Designing an antibody against putative oocyte-secreted protein 1 homolog

The binder covers a surface of strands and adjoining loops on putative oocyte-secreted protein 1 homolog, where aromatic side chains lie among histidines and acidic residues. It is an antibody Fv, and its heavy and light chain residues are marked HC and LC, numbered sequentially along each chain. All structures and binding effects here are computed, not measured.

Target sequence: MKTILGFKGLFYLHSLIWTCAGDWSAIQVHCTQFWFFARIKPTIFYNLYVNPDEVFLGDGCHVTHVLPNVYYEFFYHPHDCGIVTQPLQEVLLLKTKIRYISRDSTVRSEMPLSCVVHKQKCQ

Starting design: VH: QVQLQQSGPRLVRPSQTLSLTCAISGDSVSSKTALWSWIRQSPSRGLEWLGRTFWQQRWYNDYAVSVKSRITVNPDTSRNQFTLQLNSVTPEDTALYYCARLFVSSFSFTFDYWGQGTLVTVSS VL: QSALTQPASVSGSPGQSITISCTGTSSDIGYYDHVSWYQQHPDKAPKVLLYDVSKRPSGVSSRFSGSKSGNTASLTISGLQAEDQADYHCSSHTKDAASVFGGGTKLTVL

The two are predicted to dock like this:
Amino acid sequence: MKTILGFKGLFYLHSLIWTCAGDWSAIQVHCTQFWFFARIKPTIFYNLYVNPDEVFLGDGCHVTHVLPNVYYEFFYHPHDCGIVTQPLQEVLLLKTKIRYISRDSTVRSEMPLSCVVHKQKCQ
Amino acid sequence: QVQLQQSGPRLVRPSQTLSLTCAISGDSVSSKTALWSWIRQSPSRGLEWLGRTFWQQRWYNDYAVSVKSRITVNPDTSRNQFTLQLNSVTPEDTALYYCARLFVSSFSFTFDYWGQGTLVTVSS
Amino acid sequence: QSALTQPASVSGSPGQSITISCTGTSSDIGYYDHVSWYQQHPDKAPKVLLYDVSKRPSGVSSRFSGSKSGNTASLTISGLQAEDQADYHCSSHTKDAASVFGGGTKLTVL
Repeated sequence: MKTILGFKGLFYLHSLIWTCAGDWSAIQVHCTQFWFFARIKPTIFYNLYVNPDEVFLGDGCHVTHVLPNVYYEFFYHPHDCGIVTQPLQEVLLLKTKIRYISRDSTVRSEMPLSCVVHKQKCQ
Repeated sequence: QVQLQQSGPRLVRPSQTLSLTCAISGDSVSSKTALWSWIRQSPSRGLEWLGRTFWQQRWYNDYAVSVKSRITVNPDTSRNQFTLQLNSVTPEDTALYYCARLFVSSFSFTFDYWGQGTLVTVSS
Repeated sequence: QSALTQPASVSGSPGQSITISCTGTSSDIGYYDHVSWYQQHPDKAPKVLLYDVSKRPSGVSSRFSGSKSGNTASLTISGLQAEDQADYHCSSHTKDAASVFGGGTKLTVL
């Protein structure tokens, strides 16, 4: 059961639950305790070419800057967009997601994001 | 094309509040890619960043430690402008004051548009 | 007292190359690569020359170049011209999200 369902079931599970199988080279994330920045290519979700009004950060934050045919950018404060801040001993972990919602609302996908903020000086 | 137009008094007495206004055309004070900033310049200190206001789901402020107890920077969305208030001024606050846009793109930060500058003298 | 240290003045002859240094703490300049350079002619507002250490905005001559090593950034002006005579300011966006500037450097073209 686990082995057979694991291979094909794992592929379906990834497609149904979240789109981590998307193109990771199509996303860049940077963060500090004051800023959360993400940039994506329109091809981030397989078999889709997303428009800027169809993609969101977290709980519904829109694209903040569009470079035509290159990238869509998100620039927000870590307290915005439903970004979850989890303090760990020497770092802050910021957790959120990129969401795709087609214009007719029939297709939905998401890609989880995390970013580590180091609180200590560089040694 | 973005333009920043400054206004406000050029002479302020010690212990009073310095107030300046920066009117924005060609952009919105609530732009999510802009941090609206005040910078001053004096011969003894060169350029000195004072603080900023900016909009991302809500209004945020950041202030330089040296003036944090005395400074307020406020947006005015109805007039598309932002203001500087610096309380309890002394002659050491005499400087050429600039407003400027700190533009954010690709995790880069650039002061790309500046106001014309306002020379404020703090004197009896 | 400026957070970033620049030489007060530099000079050069037309056609030469000159370099202006900008040094600060690891927190002020060493942590990120957000160093910018601004040119300021007399009675004018500063104008951006470089950002992110070495990137040029559209319209800025390739004679202006930049680098950073550790806590020191450098602006190099090659092929010095008379119109390059101005004040030059470095800036950085610090680890703590502040903006800081150098004390400025007066460039004289001889």

At the start, HC Phe107 and HC Phe109 in CDR-H3 lie against target Trp35, and HC Ser106 hydrogen bonds to target Glu73. CDR-H2 meets target Phe75, Tyr76, His77 and Asp80, while the light chain reaches target Thr32, Phe34 and Trp35.

The first design, LC His93 to Glu, is predicted to gain affinity. Neither side chain at this CDR-L3 position keeps contact with the target. Elsewhere, HC Leu35 and HC Phe54 now meet target Trp35, and LC Tyr31 hydrogen bonds to the backbone of target His118, so the benefit may be indirect. This design becomes the running best.

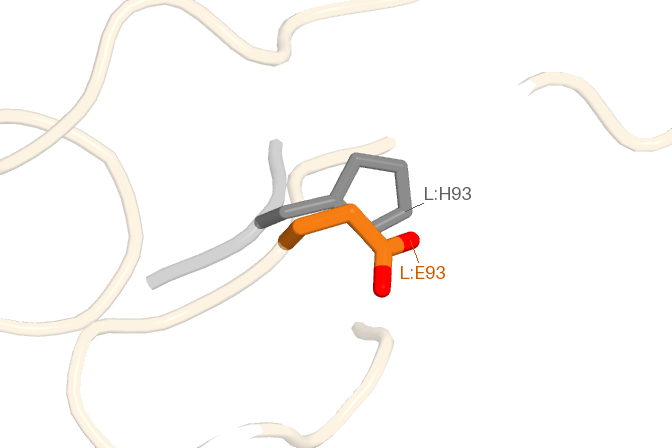
LC His93 to Glu has no target residue near enough to draw; close-ups show the old side chain in gray, the new one in orange and target residues in blue. Only one of the repeated predictions is pictured each time, with dashes for its possible hydrogen bonds; the text counts only contacts that most of the models share.

Changing LC Ala98 to Pro gives a predicted loss of affinity. Alanine has no lasting contact, whereas proline rests on target Phe34, but HC Lys32 loses target Tyr76 and HC Thr33 loses target Thr64. Proline restricts the backbone and may reshape CDR-L3 enough to shift the binder. Alanine stays.

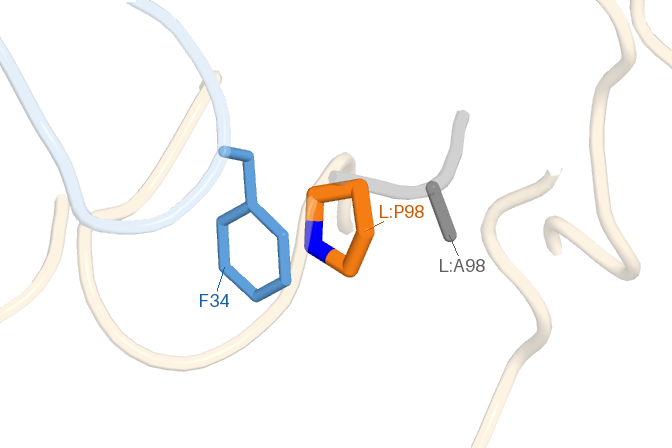
LC Ala98 to Pro is shown with target Phe34.

Swap LC Ala97 to Glu and the model gives a far weaker binder. Alanine lies against target Phe34, and glutamate reaches target Trp35 as well. The likely cost is stripping water from a charged group beside aromatic rings that offer no compensating charge. The substitution is dropped.

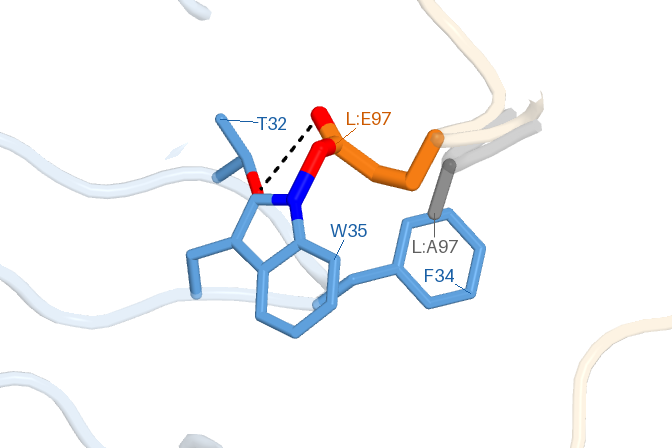
LC Ala97 to Glu is shown with target Thr32, Phe34 and Trp35.

HC Gln57 to Ser is computed to be affinity-reducing. In CDR-H2, glutamine spans target Cys61, Tyr76 and Asp80, and its backbone hydrogen bonds to that aspartate. Serine keeps only the packing against target Asp80, and HC Lys32 loses its hydrogen bond to target Tyr76. Serine seems too short to fill the site, and glutamine remains.

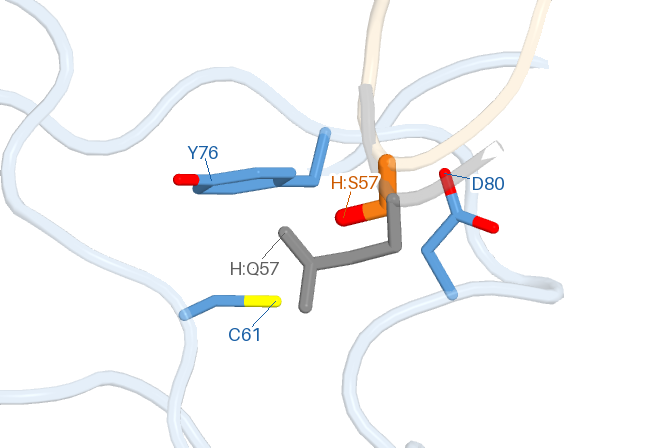
HC Gln57 to Ser is shown with target Cys61, Tyr76 and Asp80.

Following LC Lys95 to Leu, the target is expected to be bound less well than by the running best. This CDR-L3 lysine only grazes target Phe34 and Lys119, and leucine brushes target Gln33 and Phe34, while HC Leu35 gains target Phe75. These contacts do not explain the loss. Lysine is kept.

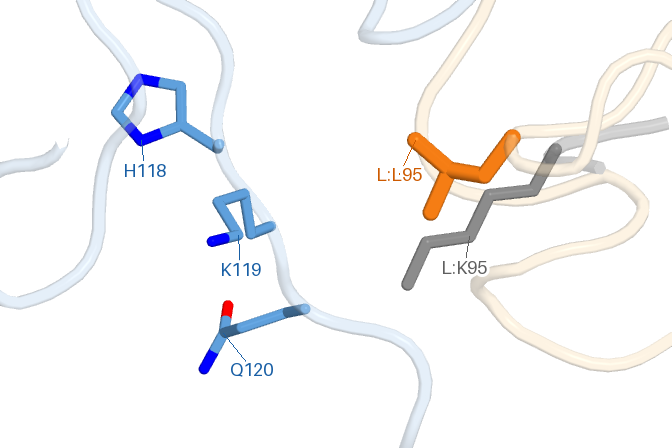
LC Lys95 to Leu is shown with target His118, Lys119 and Gln120.

With HC Gln56 to Asn, LC Tyr32 to Ile and LC Ser99 to Ala applied, predicted binding is greatly reduced. Beforehand, HC Gln56 lies on target Phe75 and Tyr76 and hydrogen bonds to the backbone of target His77, LC Tyr32 meets target Thr32, and LC Ser99 has no stable partner. The variant cannot be placed reliably. Asparagine may fall short of that backbone, but the effects cannot be separated, and none of the substitutions is kept.

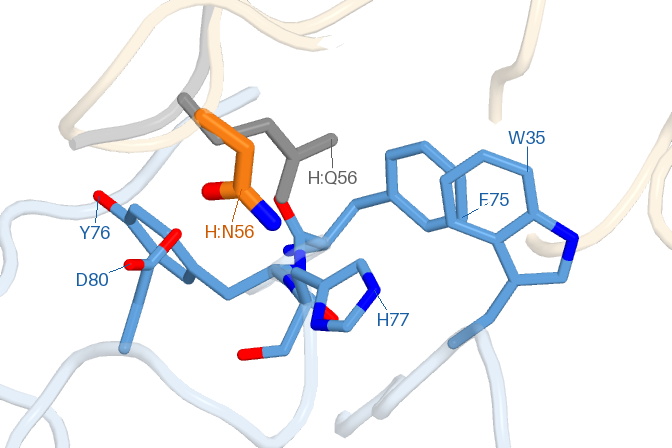
HC Gln56 to Asn is overlaid on the earlier design's pose, with target Phe75, Tyr76 and His77.

The design combining HC Ser105 to Arg, LC Tyr32 to Ile and LC Thr94 to Ser loses a great deal of predicted affinity. HC Ser105 skims target His65, Leu67 and Glu73, whereas arginine settles on the histidine. LC Ile32 trades target Thr32 for His30 and Trp35, and LC Ser94 newly grazes target Thr32. Meanwhile, HC Thr33 loses target Thr64 and His65, and HC Leu35 loses target Trp35. The bulky arginine may displace CDR-H1, though it is not tested alone. The running best stands.

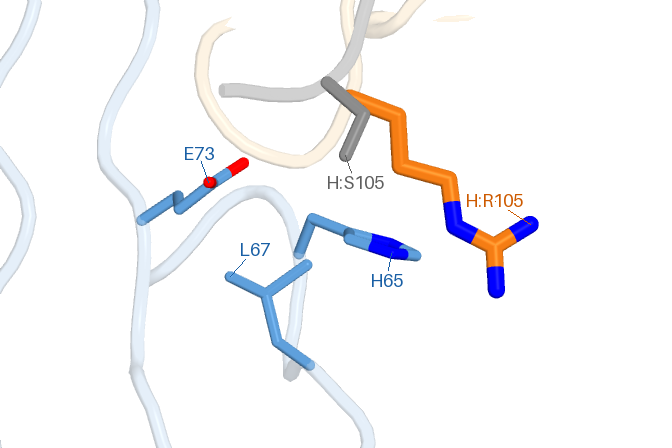
HC Ser105 to Arg is shown with target His65, Leu67 and Glu73.

HC Phe109 to Val leads to a large predicted loss of affinity. The phenylalanine ring lies against target Trp35 and Phe75, and with valine no dependable binding arrangement emerges. A small branched side chain probably cannot bridge those aromatic surfaces. Phenylalanine stays.

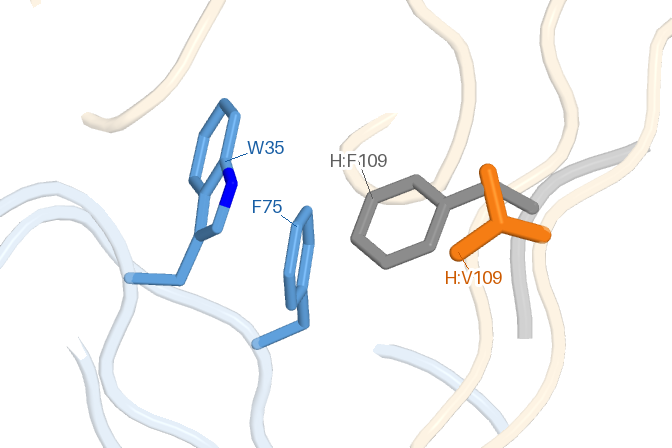
HC Phe109 to Val is overlaid on the earlier design's pose, with target Trp35 and Phe75.

Change HC Arg52 to Tyr, HC Gln56 to Ile and HC Gln57 to Arg, and the binder ends up far weaker in the prediction. The original arginine only brushes target Trp35, while the glutamines supply packing and hydrogen bonds around target Tyr76, His77 and Asp80. The new contacts are uncertain. Disrupting the glutamines' fit is a plausible cause, although no single substitution can be blamed, and all are discarded.

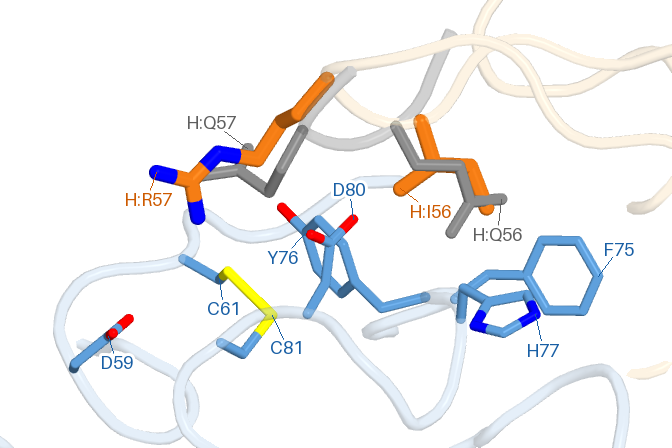
HC Gln56 to Ile and HC Gln57 to Arg are shown with target Cys61, Phe75, Tyr76, His77 and Asp80.

The combination of HC Thr33 to Val, HC Arg52 to Ala and HC Phe54 to Met is modelled as strongly affinity-reducing. In the running best, the threonine meets target Thr64 and His65, the arginine grazes target Trp35, and the phenylalanine rests on that same ring. Without a trustworthy structure for the variant, the cause is unresolved. Nothing carries forward.

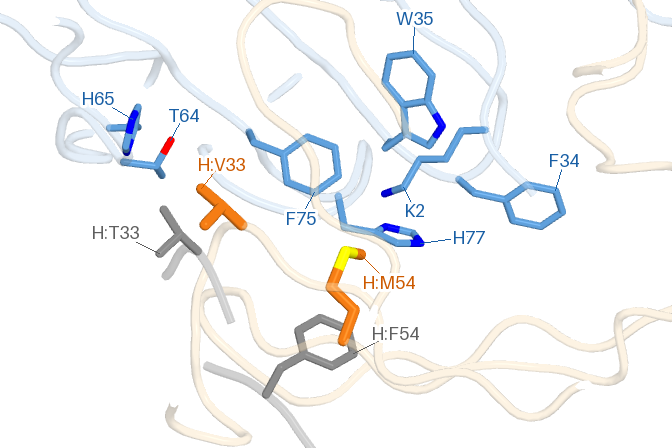
HC Thr33 to Val and HC Phe54 to Met are shown with target Trp35, Thr64 and His65.

After HC Tyr60 to Leu, LC Tyr32 to Arg and LC Ala97 to Gly, the target is predicted to be bound far less well. HC Tyr60 lies against target His77 and hydrogen bonds to target Asp80, while LC Tyr32 and LC Ala97 cover target Thr32 and Phe34. The variant's placement is unclear. Leucine cannot make that hydrogen bond and glycine removes a packing methyl group, so either could contribute, as could the added charge. The running best is unchanged.

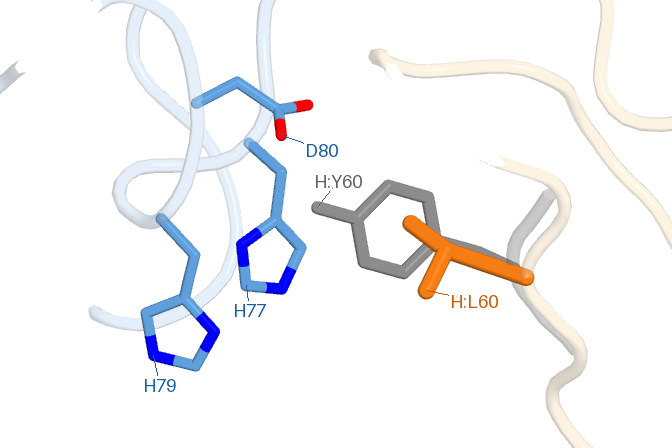
HC Tyr60 to Leu is overlaid on the earlier design's pose, with target His77, His79 and Asp80.

With HC Lys32 to Gly, HC Tyr60 to Gly and HC Phe103 to Leu in place, computed binding is sharply reduced. The lysine touches target Thr64 and hydrogen bonds to target Tyr76, the tyrosine engages target His77 and Asp80, and the phenylalanine just reaches target His65. No reliable complex results. The glycines may both remove contacts and loosen their loops, but their share of the loss is unknown. The design is set aside.

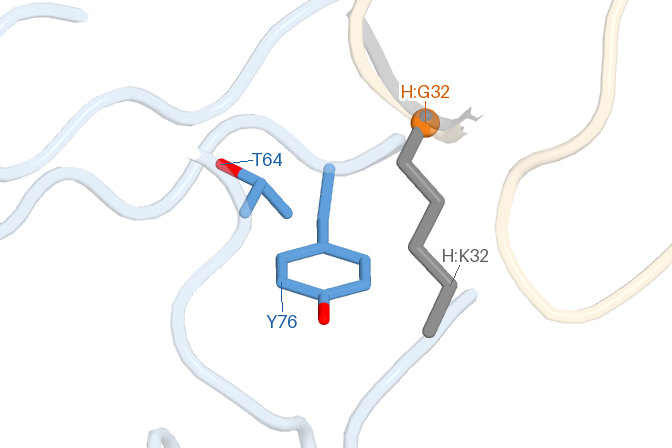
HC Lys32 to Gly is overlaid on the earlier design's pose, with target Thr64 and Tyr76.

The design carrying HC Phe54 to Leu, HC Tyr60 to Arg and LC Tyr32 to Leu gains predicted affinity. HC Leu54 keeps the contact with target Trp35, and LC Leu32 only skims target Thr32, where tyrosine sat closely. HC Arg60 replaces tyrosine's hydrogen bond to target Asp80 with a salt bridge and adds a hydrogen bond to target His77. HC Gln56 gains target Trp35, although CDR-H1 gives up some contact with target Thr64 and Tyr76. Charge pairing plausibly helps, but this design alone cannot assign credit. All three substitutions join the running best.

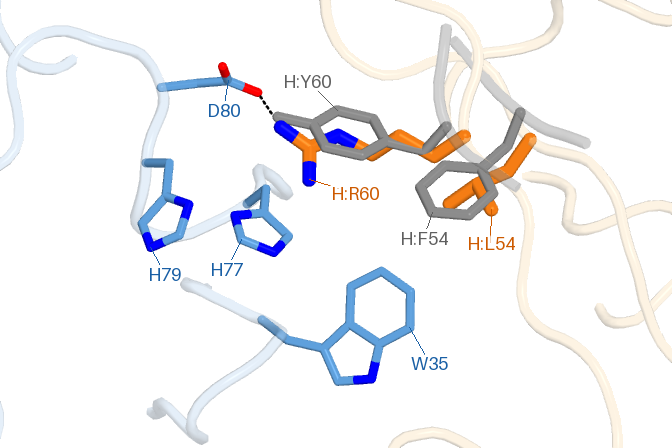
HC Tyr60 to Arg and HC Phe54 to Leu are shown with target Trp35, His77, His79 and Asp80.

Changing HC Arg60 to Tyr brings a predicted loss of affinity. Tyrosine still touches target His77 and hydrogen bonds to target Asp80, but the salt bridge and the hydrogen bond to the histidine disappear. HC Gln56 and LC Ala97 also lose target Trp35, while HC Gln57 gains hydrogen bonds to target Asp80 and Cys81. This reversal isolates the position and suggests that a positive charge suits the aspartate better than a neutral hydroxyl does. Arginine is retained.

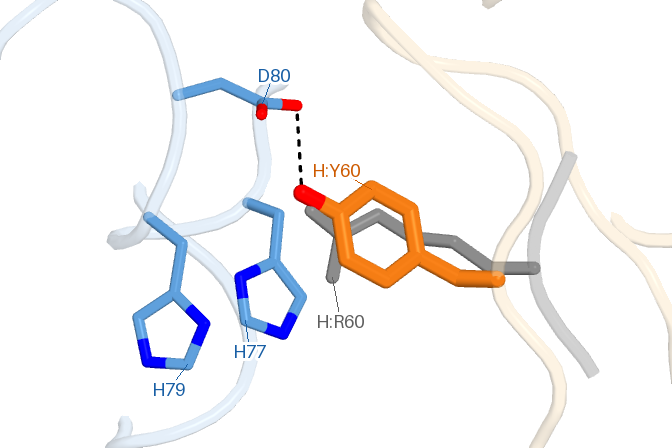
HC Arg60 to Tyr is shown with target His77, His79 and Asp80.

The best design overall carries HC Phe54 to Leu, HC Tyr60 to Arg, LC Tyr32 to Leu and LC His93 to Glu. It is predicted to bind far better than the start, with a confidently modelled interface.

Final design: VH: QVQLQQSGPRLVRPSQTLSLTCAISGDSVSSKTALWSWIRQSPSRGLEWLGRTLWQQRWRNDYAVSVKSRITVNPDTSRNQFTLQLNSVTPEDTALYYCARLFVSSFSFTFDYWGQGTLVTVSS VL: QSALTQPASVSGSPGQSITISCTGTSSDIGYLDHVSWYQQHPDKAPKVLLYDVSKRPSGVSSRFSGSKSGNTASLTISGLQAEDQADYHCSSETKDAASVFGGGTKLTVL

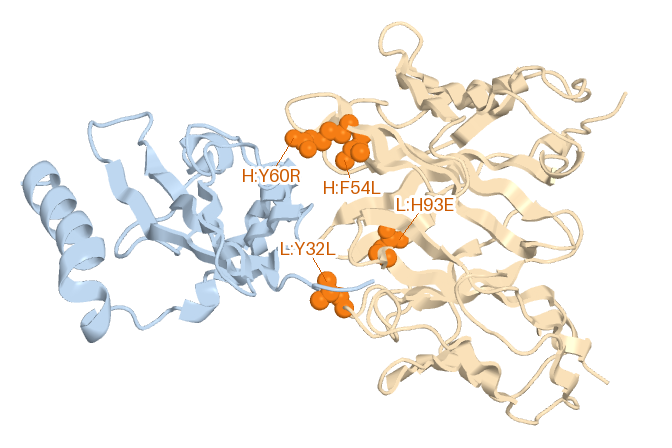
The whole final complex shows the target in pale blue, the binder in pale orange and the side chains that differ from the start as orange spheres.

The predictions favor hydrophobic cover for the target's aromatic patch: a ring at HC 109 against target Trp35 and Phe75, and a small nonpolar side chain at LC 97 beside target Phe34. HC Leu35, HC Leu54 and HC Phe107 extend this cover in the final model. Along the polar edge, they favor glutamine at HC 57, probably also at HC 56, and arginine at HC 60, which joins HC Arg58 in pairing with target Asp80. HC Ser106 supplies hydrogen bonds to target Arg39 and Glu73, though no alternative is tested. Glutamate is preferred at LC 93, apparently indirectly, while the separate value of the new leucines is unknown.

The predictions argue against shrinking HC Phe109 or HC Gln57, putting a negative charge at LC 97, and introducing proline at LC 98 or leucine at LC 95.